Researcher: The binder covers an exposed strand, and the helix beside it, on a bacterial thiamine-binding protein domain-containing protein.

Target sequence: MANIIMALQVIPKVEESRIYEVVDEAIKVIAASGVPYEVGPMETTMEGEPDQLWEIIKEAQEACLRAGASRVMAYIKMDYVPTGSTIHEKIDKYRNKP

Starting binder: DPDIEFDQTLRGRRRDIEPRIRRALRENLDFDDDEVDEVVANLAAFAAPGAPITARLVRLPGGIRLIIFMPNH

The predicted pose of the binder on its target:
């Protein structure tokens, strides 16, 4: 399966003094996942198979809930290169069915 | 996912779909005005007003909210 790049920003609903502590729990999930990742000032970029990345995002949001967040929003930006999104290009190349 | 409580995909130029995004955030994702403004600010940083985009807004149980932005092809 083809790898994609996703940029994730997790915003937990907690007391202001605890925001960074709770976000760190989400980053720990990403770090433990084994996918290539990079933590930026506004977002974390991950590379991997789409189903794997969606599971990591789900687990990261659940970690925020366990840490005490009453709600967790995630901004997800998918990095499609116009000619190079592997999911997109696979659809074009092989059609959709065997 | 059988547990999805709300799932809406909007496709079009950013300026055309932005009012619909605001409405869905407020009415279906239960965002307050500041949260809506923050999402729209993120959208504006993602795409110019005339850029064709796809936005997907998802509500899951337990307070999980997903806001997905993609360029159109």
């Amino acid at each position: 399966m083809a790898n994609i790049i996703m940029a994730l920003q997790v915003i937990p609903k907690v007391e202001e003094s605890r925001i960074y502590e709770v976000v760190d729990e989400a980053i720990k999930v990403i770090a433990a996942s084994g996918v290539p990742y990079e933590v930026g000032p506004m977002e974390t970029t991950m590379e991997g198979e789409p189903d794997q990345l969606w599971e990591i995002i789900k687990e990261a949001q659940e970690a925020c809930l366990r840490a005490g967040a009453s709600r967790v929003m995630a901004y997800i930006k998918m990095d499609y290169v116009p000619t190079g999104s592997t999911i997109h290009e696979k659809i074009d190349k092989y059609r959709n069915k065997p | 996912d059988p547990d999805i409580e709300f799932d809406q995909t909007l496709r079009g130029r950013r300026r055309d779909i932005e009012p619909r995004i605001r409405r869905a955030l407020r009415e279906n994702l239960d965002f307050d005005d500041d949260e809506v403004d923050e999402v729209v600010a993120n959208l504006a940083a993602f795409a110019a007003p005339g850029a064709p985009i796809t936005a997907r807004l998802v509500r899951l149980p337990g307070g999980i909210r997903l806001i997905i932005f993609m360029p159109n092809h």

How do they meet?

Modeller: The binder's third strand pairs with the target's backbone from Val72 to Met78. Its side chains point alternately toward the target helix carrying Trp54, Gln61 and Leu65 and toward target Arg71, Met73, Tyr75 and Lys77, where the binder's second helix also lies. All structures and outcomes here are computed rather than measured. The parent is the best design so far.

Researcher: What is your best estimate of whether R65Y strengthens, weakens or preserves binding?

Modeller: Strengthens, by this estimate. In the binder's pairing strand, Arg65 lies near target Arg71, another positive charge. Tyrosine keeps the backbone hydrogen bonds and the contact with target Arg71 and Met73, probably while relieving repulsion. This design becomes the parent.

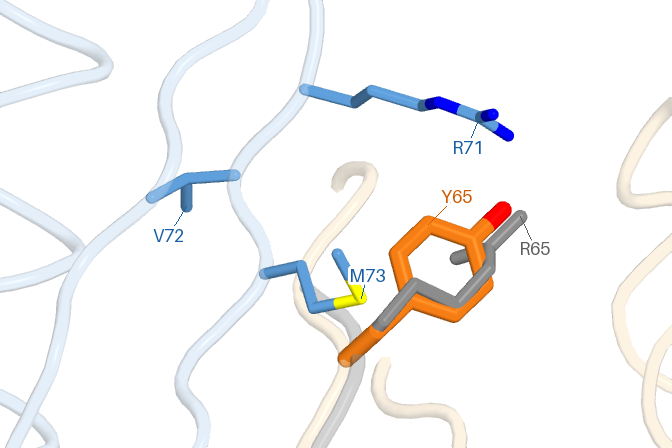
R65Y, with the old side chain gray, the new one orange, and target Arg71, Val72 and Met73 blue. Here and below, any dashes link polar atoms that lie close in one sampled model; the text counts only contacts that most of the models share.

Researcher: Can I64W be regarded as beneficial for engaging the target?

Modeller: No, it is predicted to be highly detrimental. Binder Ile64 reaches from the strand to Gln61 and Leu65 on the target helix. Tryptophan may be too bulky there, but the design has no reliable placement from which to judge.

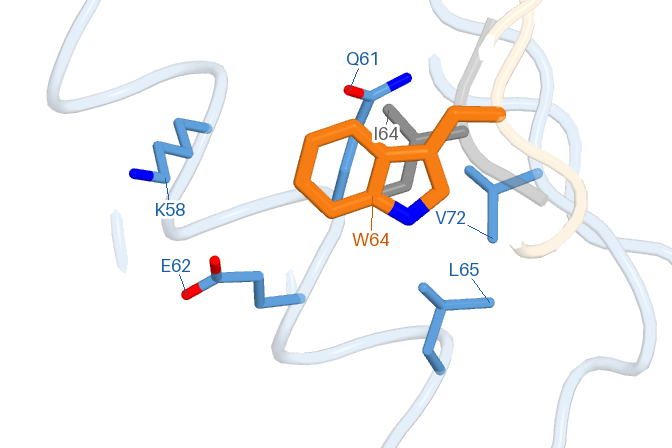
I64W beside target Gln61, Glu62 and Leu65.

Researcher: Characterise the binding outcome of G63S.

Modeller: Essentially unchanged predicted binding. At the start of the binder's pairing strand, serine keeps glycine's backbone bond to target Val72 and adds contact with target Arg71, to no evident advantage. Glycine stays.

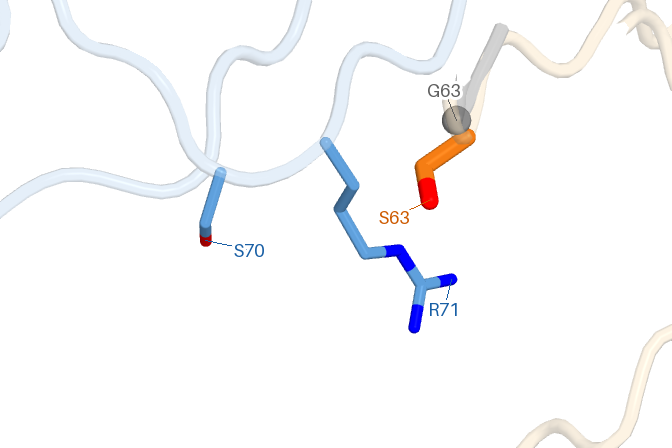
G63S beside target Ser70 and Arg71.

Researcher: Does N42I strengthen, weaken or preserve binding?

Modeller: Weakens it greatly, by this estimate. Asn42, in the binder's second helix, rests against target Tyr75 and hydrogen-bonds to target Lys77. Isoleucine retains only the tyrosine contact, suggesting that a branched, nonpolar group fits poorly. Binder Ile67 and Phe69 also lose touch with target Met73 and Lys77, respectively.

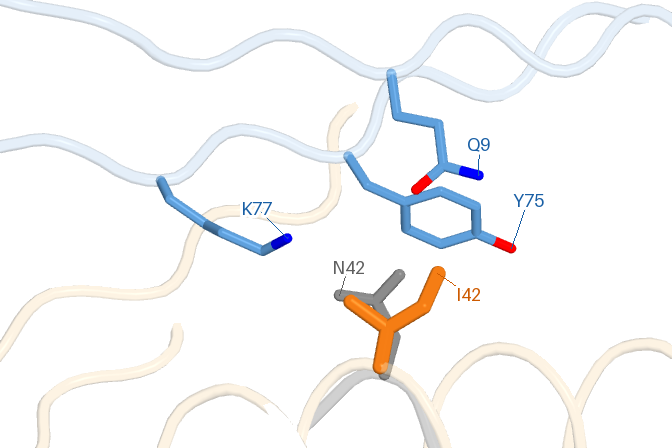
N42I beside target Gln9, Tyr75 and Lys77.

Researcher: Is F46Y beneficial?

Modeller: No, it is inconsequential in the prediction. Further along that binder helix, either ring lies against target Lys77, so the added hydroxyl seems to offer little. The parent keeps phenylalanine.

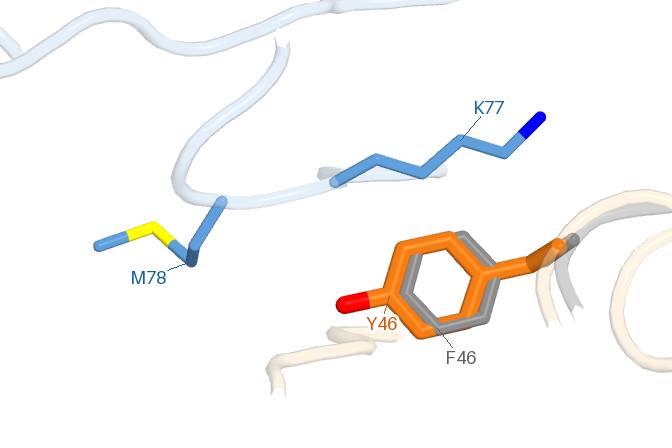
F46Y beside target Lys77 and Met78.

Researcher: How would you characterise I64D?

Modeller: Severely impaired predicted binding, with no trustworthy bound arrangement. Aspartate puts a charge where isoleucine meets target Gln61 and Leu65. It probably cannot replace that nonpolar packing, and it generally suits strands poorly.

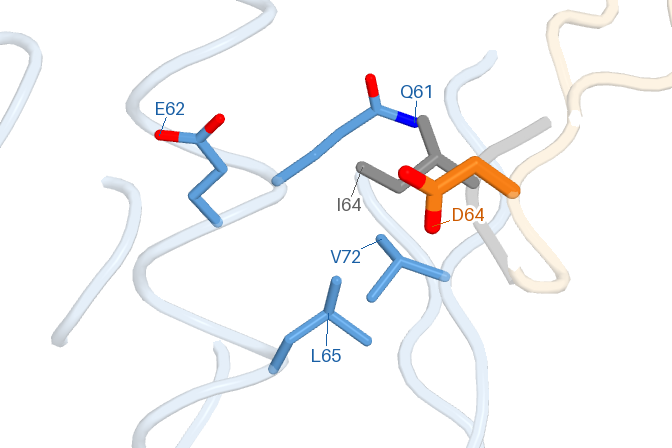
I64D beside target Gln61, Glu62 and Leu65.

Researcher: What is your estimate for Y65N?

Modeller: It sharply weakens modelled binding. The parent's tyrosine lies across target Arg71 and Met73, whereas the asparagine design cannot be placed with confidence. Asparagine's low preference for strands might contribute.

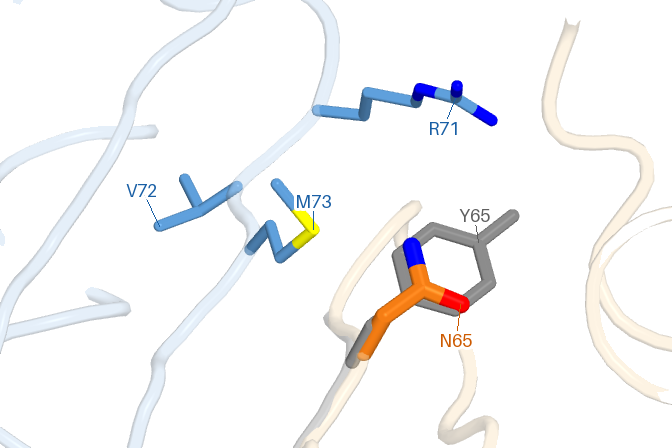
Y65N beside target Arg71, Val72 and Met73.

Researcher: Can F69W be regarded as beneficial?

Modeller: Yes, it is predicted to be beneficial. Near the end of the binder strand, tryptophan retains the backbone bonds to target Ile76 and Met78 and the contact with target Lys77. Its broader ring may cover the lysine's hydrocarbon stem better, although binder Asn42 loses its hydrogen bond to that lysine. The parent now carries R65Y/F69W.

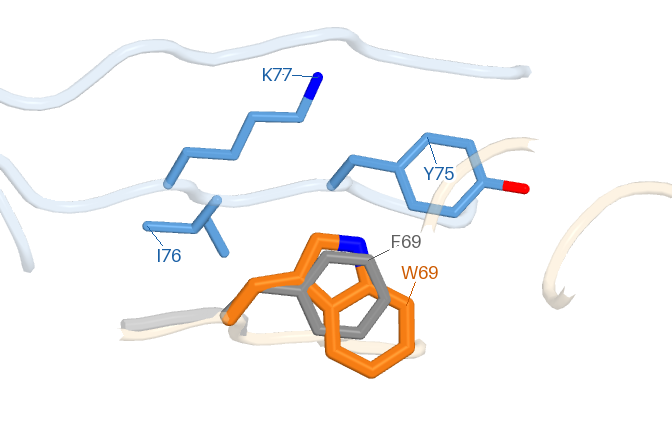
F69W beside target Tyr75, Ile76 and Lys77.

Researcher: Characterise the outcome of Y65S.

Modeller: Computed binding is about unchanged. Serine preserves strand pairing with target Val72 and Ala74, but gives up the packing against Arg71 and Met73 and the backbone bond to Gln61. Meanwhile, binder Asp1 gains a hydrogen bond to target Trp54 and a salt bridge to target Lys58. These may compensate, despite the like charge of target Glu55 nearby. Tyrosine stays.

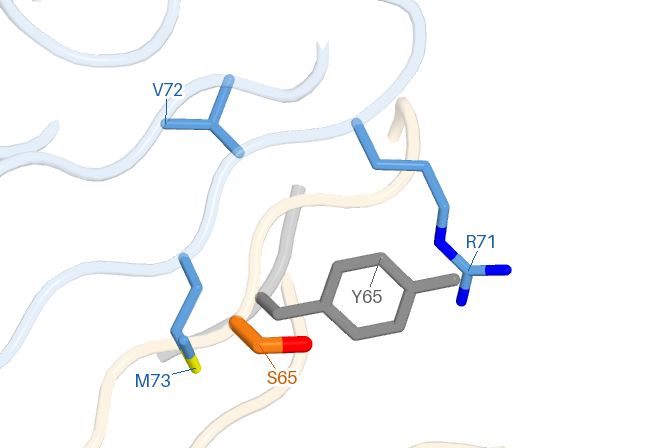
Y65S beside target Arg71, Val72 and Met73.

Researcher: Would L66Y strengthen, weaken or preserve binding?

Modeller: Weaken it greatly, by this estimate. Leu66, in the binder strand, touches target Ile76. Tyrosine keeps that contact, reaches target Trp54, Ile57 and Gln61, and hydrogen-bonds to the glutamine. These added contacts do not explain the loss.

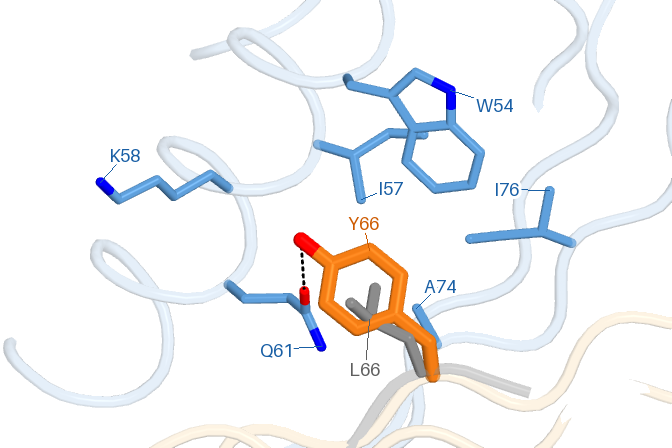
L66Y among target Trp54, Ile57, Gln61 and Ile76.

Researcher: Does G63V benefit engagement of the target?

Modeller: No, it is predicted to be detrimental. Valine touches target Gln61, and the binder shifts so that its Gly62 takes over the backbone bond to target Val72. Binder Ile64 leaves target Gln61 and Leu65 for Arg71, and binder Tyr65 loses its bond to that glutamine. A branched side chain may not fit where glycine and serine do.

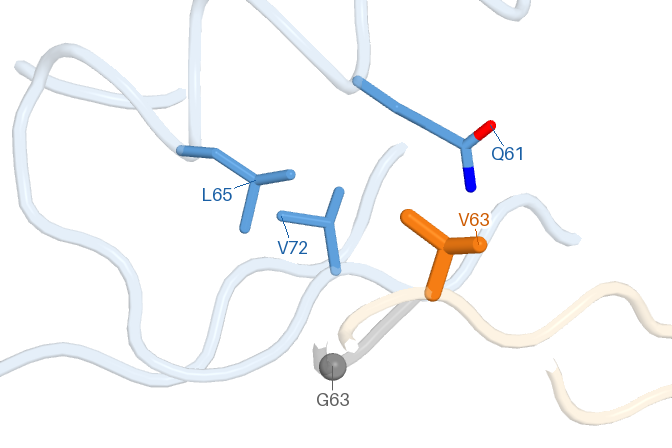
G63V beside target Gln61, Leu65 and Val72, with the old binder laid onto the new pose.

Researcher: Characterise the binding outcome of I64G.

Modeller: Impaired predicted binding. Glycine only grazes target Gln61 and Val72, and the missing side-chain packing against the target helix is the likely cost. A new salt bridge from binder Asp1 to target Lys58 apparently cannot cover it.

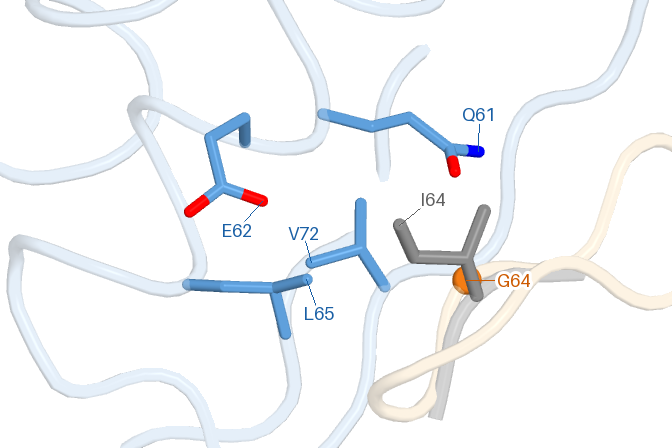
I64G beside target Gln61, Leu65 and Val72.

Researcher: What is your best estimate for F31Y?

Modeller: It weakens computed binding. From a binder loop, both rings rest on target Arg71 and Met73, so the contacts leave the difference unexplained.

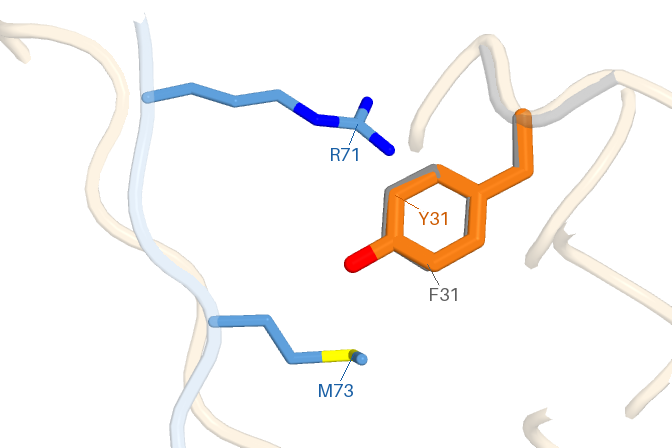
F31Y beside target Arg71 and Met73, with the binders overlaid.

Researcher: Can F31L be considered beneficial?

Modeller: No, it is expected to be inconsequential. Leucine holds on to target Met73 but loses Arg71, suggesting that nonpolar contact with the methionine is enough here. Phenylalanine remains in the parent.

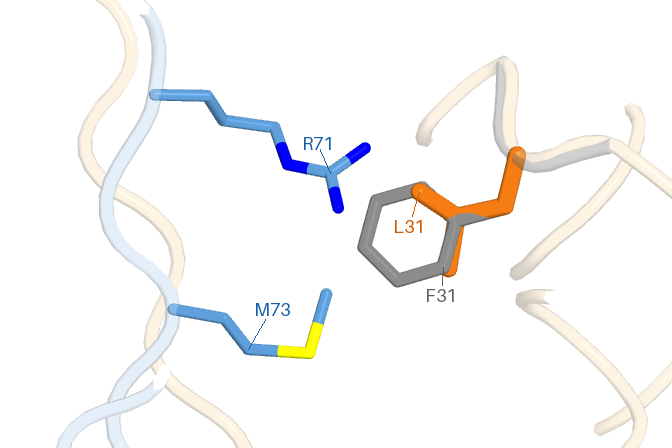
F31L beside target Arg71 and Met73, with the binders overlaid.

Researcher: How would you characterise I68V?

Modeller: Practically unchanged modelled binding. At this binder strand position, valine still meets target Trp54 and Ile76 and also touches Met78. Either branched hydrophobic residue seems adequate, and isoleucine is retained.

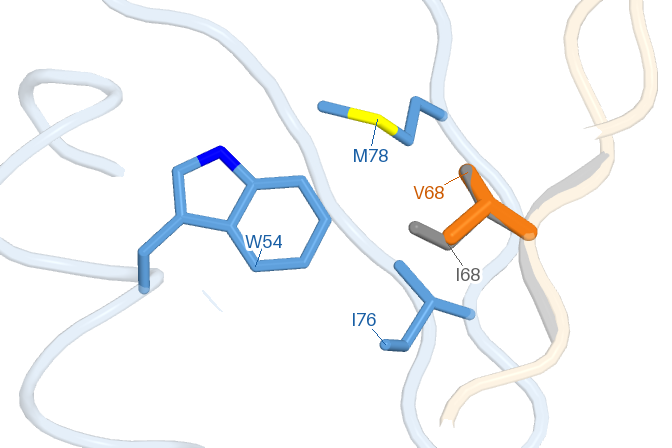
I68V beside target Trp54, Ile76 and Met78, with the binders overlaid.

Researcher: Does N42Q strengthen, weaken or preserve binding?

Modeller: Weakens it greatly, by this estimate. In the current parent, Asn42 hydrogen-bonds to target Gln9 and leans on target Tyr75. Glutamine keeps the ring contact but loses the bond. Its amide sits one carbon further out, so reach probably matters as well as polarity.

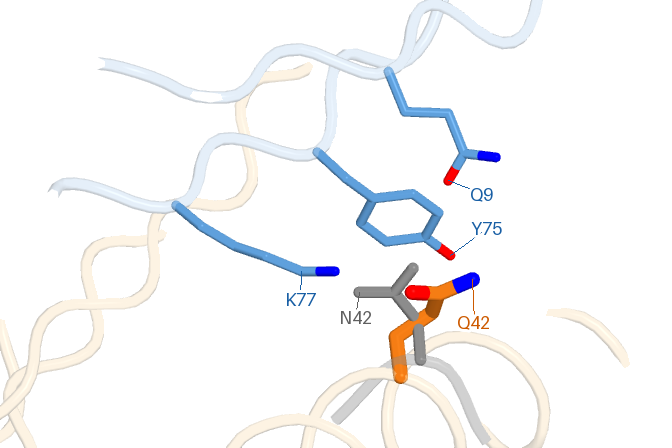
N42Q beside target Gln9, Tyr75 and Lys77.

Researcher: Is Y65N beneficial in the parent that carries F69W?

Modeller: No, it is predicted to be highly detrimental here too. Asparagine pairs with target Val72 and Ala74 but loses tyrosine's contacts with Gln61, Arg71 and Met73. Serine sheds those too, so their loss alone is an incomplete explanation. Binder Trp69 also loses its backbone bond to target Met78, hinting at poorer strand pairing.

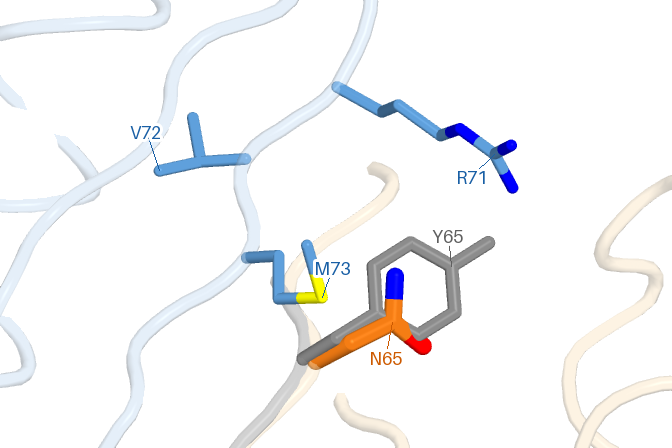
Y65N beside target Arg71, Val72 and Met73, with the binders overlaid.

Researcher: Characterise the outcome of Y65H.

Modeller: Impaired binding, as modelled. Histidine preserves the backbone bonds and the contact with target Met73, but no longer lies against target Arg71. That loss may matter when, unlike with serine, binder Asp1 adds no contacts.

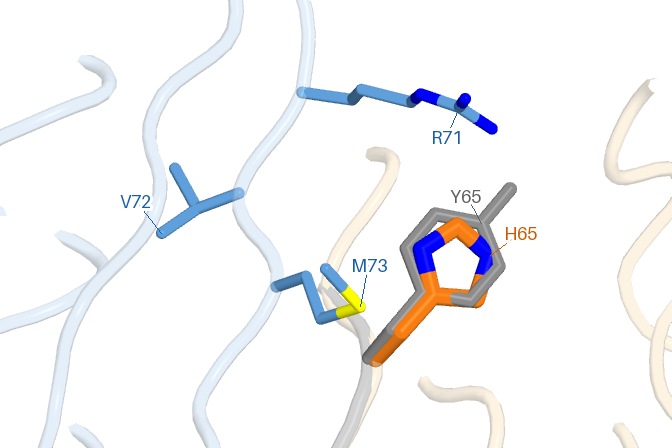
Y65H beside target Arg71, Val72 and Met73, with the binders overlaid.

Researcher: Would L66W strengthen, weaken or preserve binding?

Modeller: Strengthen it, by this estimate. Tryptophan keeps leucine's contact with target Ile76, settles against Trp54 and hydrogen-bonds to Gln61 on the target helix. Tyrosine makes these contacts too, so the difference may lie in ring shape, or in tyrosine also pressing on target Ile57 and Gln61. This replacement is carried forward.

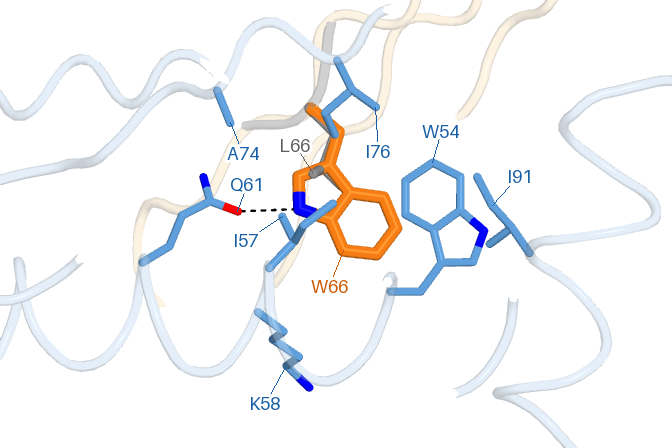
L66W among target Trp54, Ile57, Gln61 and Ile76, with the binders overlaid.

Researcher: Which design is best overall?

Modeller: R65Y/L66W/F69W. Its predicted binding is far better than the starting binder's, and its interface is modelled with confidence.

Final binder: DPDIEFDQTLRGRRRDIEPRIRRALRENLDFDDDEVDEVVANLAAFAAPGAPITARLVRLPGGIYWIIWMPNH

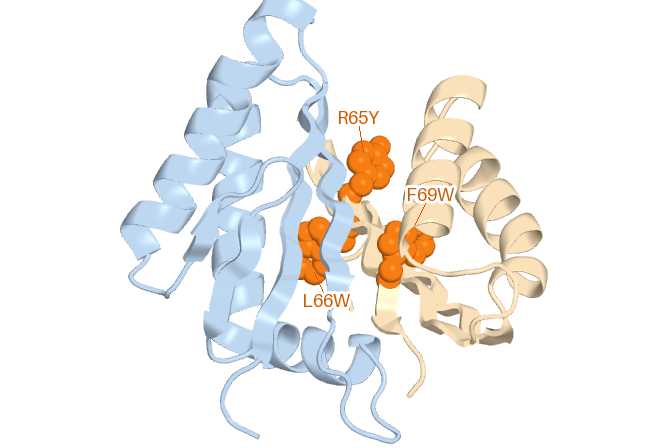
The final complex, with the target pale blue, the binder pale orange and the R65Y/L66W/F69W side chains as orange spheres.

Researcher: What does this target want from a binder?

Modeller: The predictions favor a strand, binder residues 63 to 70, paired with the target's backbone and packed on both faces. Toward the target helix, they favor isoleucine at binder position 64, tryptophan at 66, and isoleucine or valine at 68. On the other face, they favor tryptophan at 69 against target Lys77 and tyrosine at 65 beside target Arg71, although serine does about as well there.

Around that strand, the favored binder keeps a small residue at 63, phenylalanine or leucine at 31, asparagine at 42, and phenylalanine or tyrosine at 46. Binder Glu35 forms salt bridges with target Lys13 and Arg71, and binder Val39, Ile67 and Met70 add hydrophobic contact, though no replacement tests them.

The predictions argue against tryptophan, aspartate or glycine at binder position 64, arginine, asparagine or histidine at 65, valine at 63, isoleucine or glutamine at 42, and tyrosine at 31 or 66.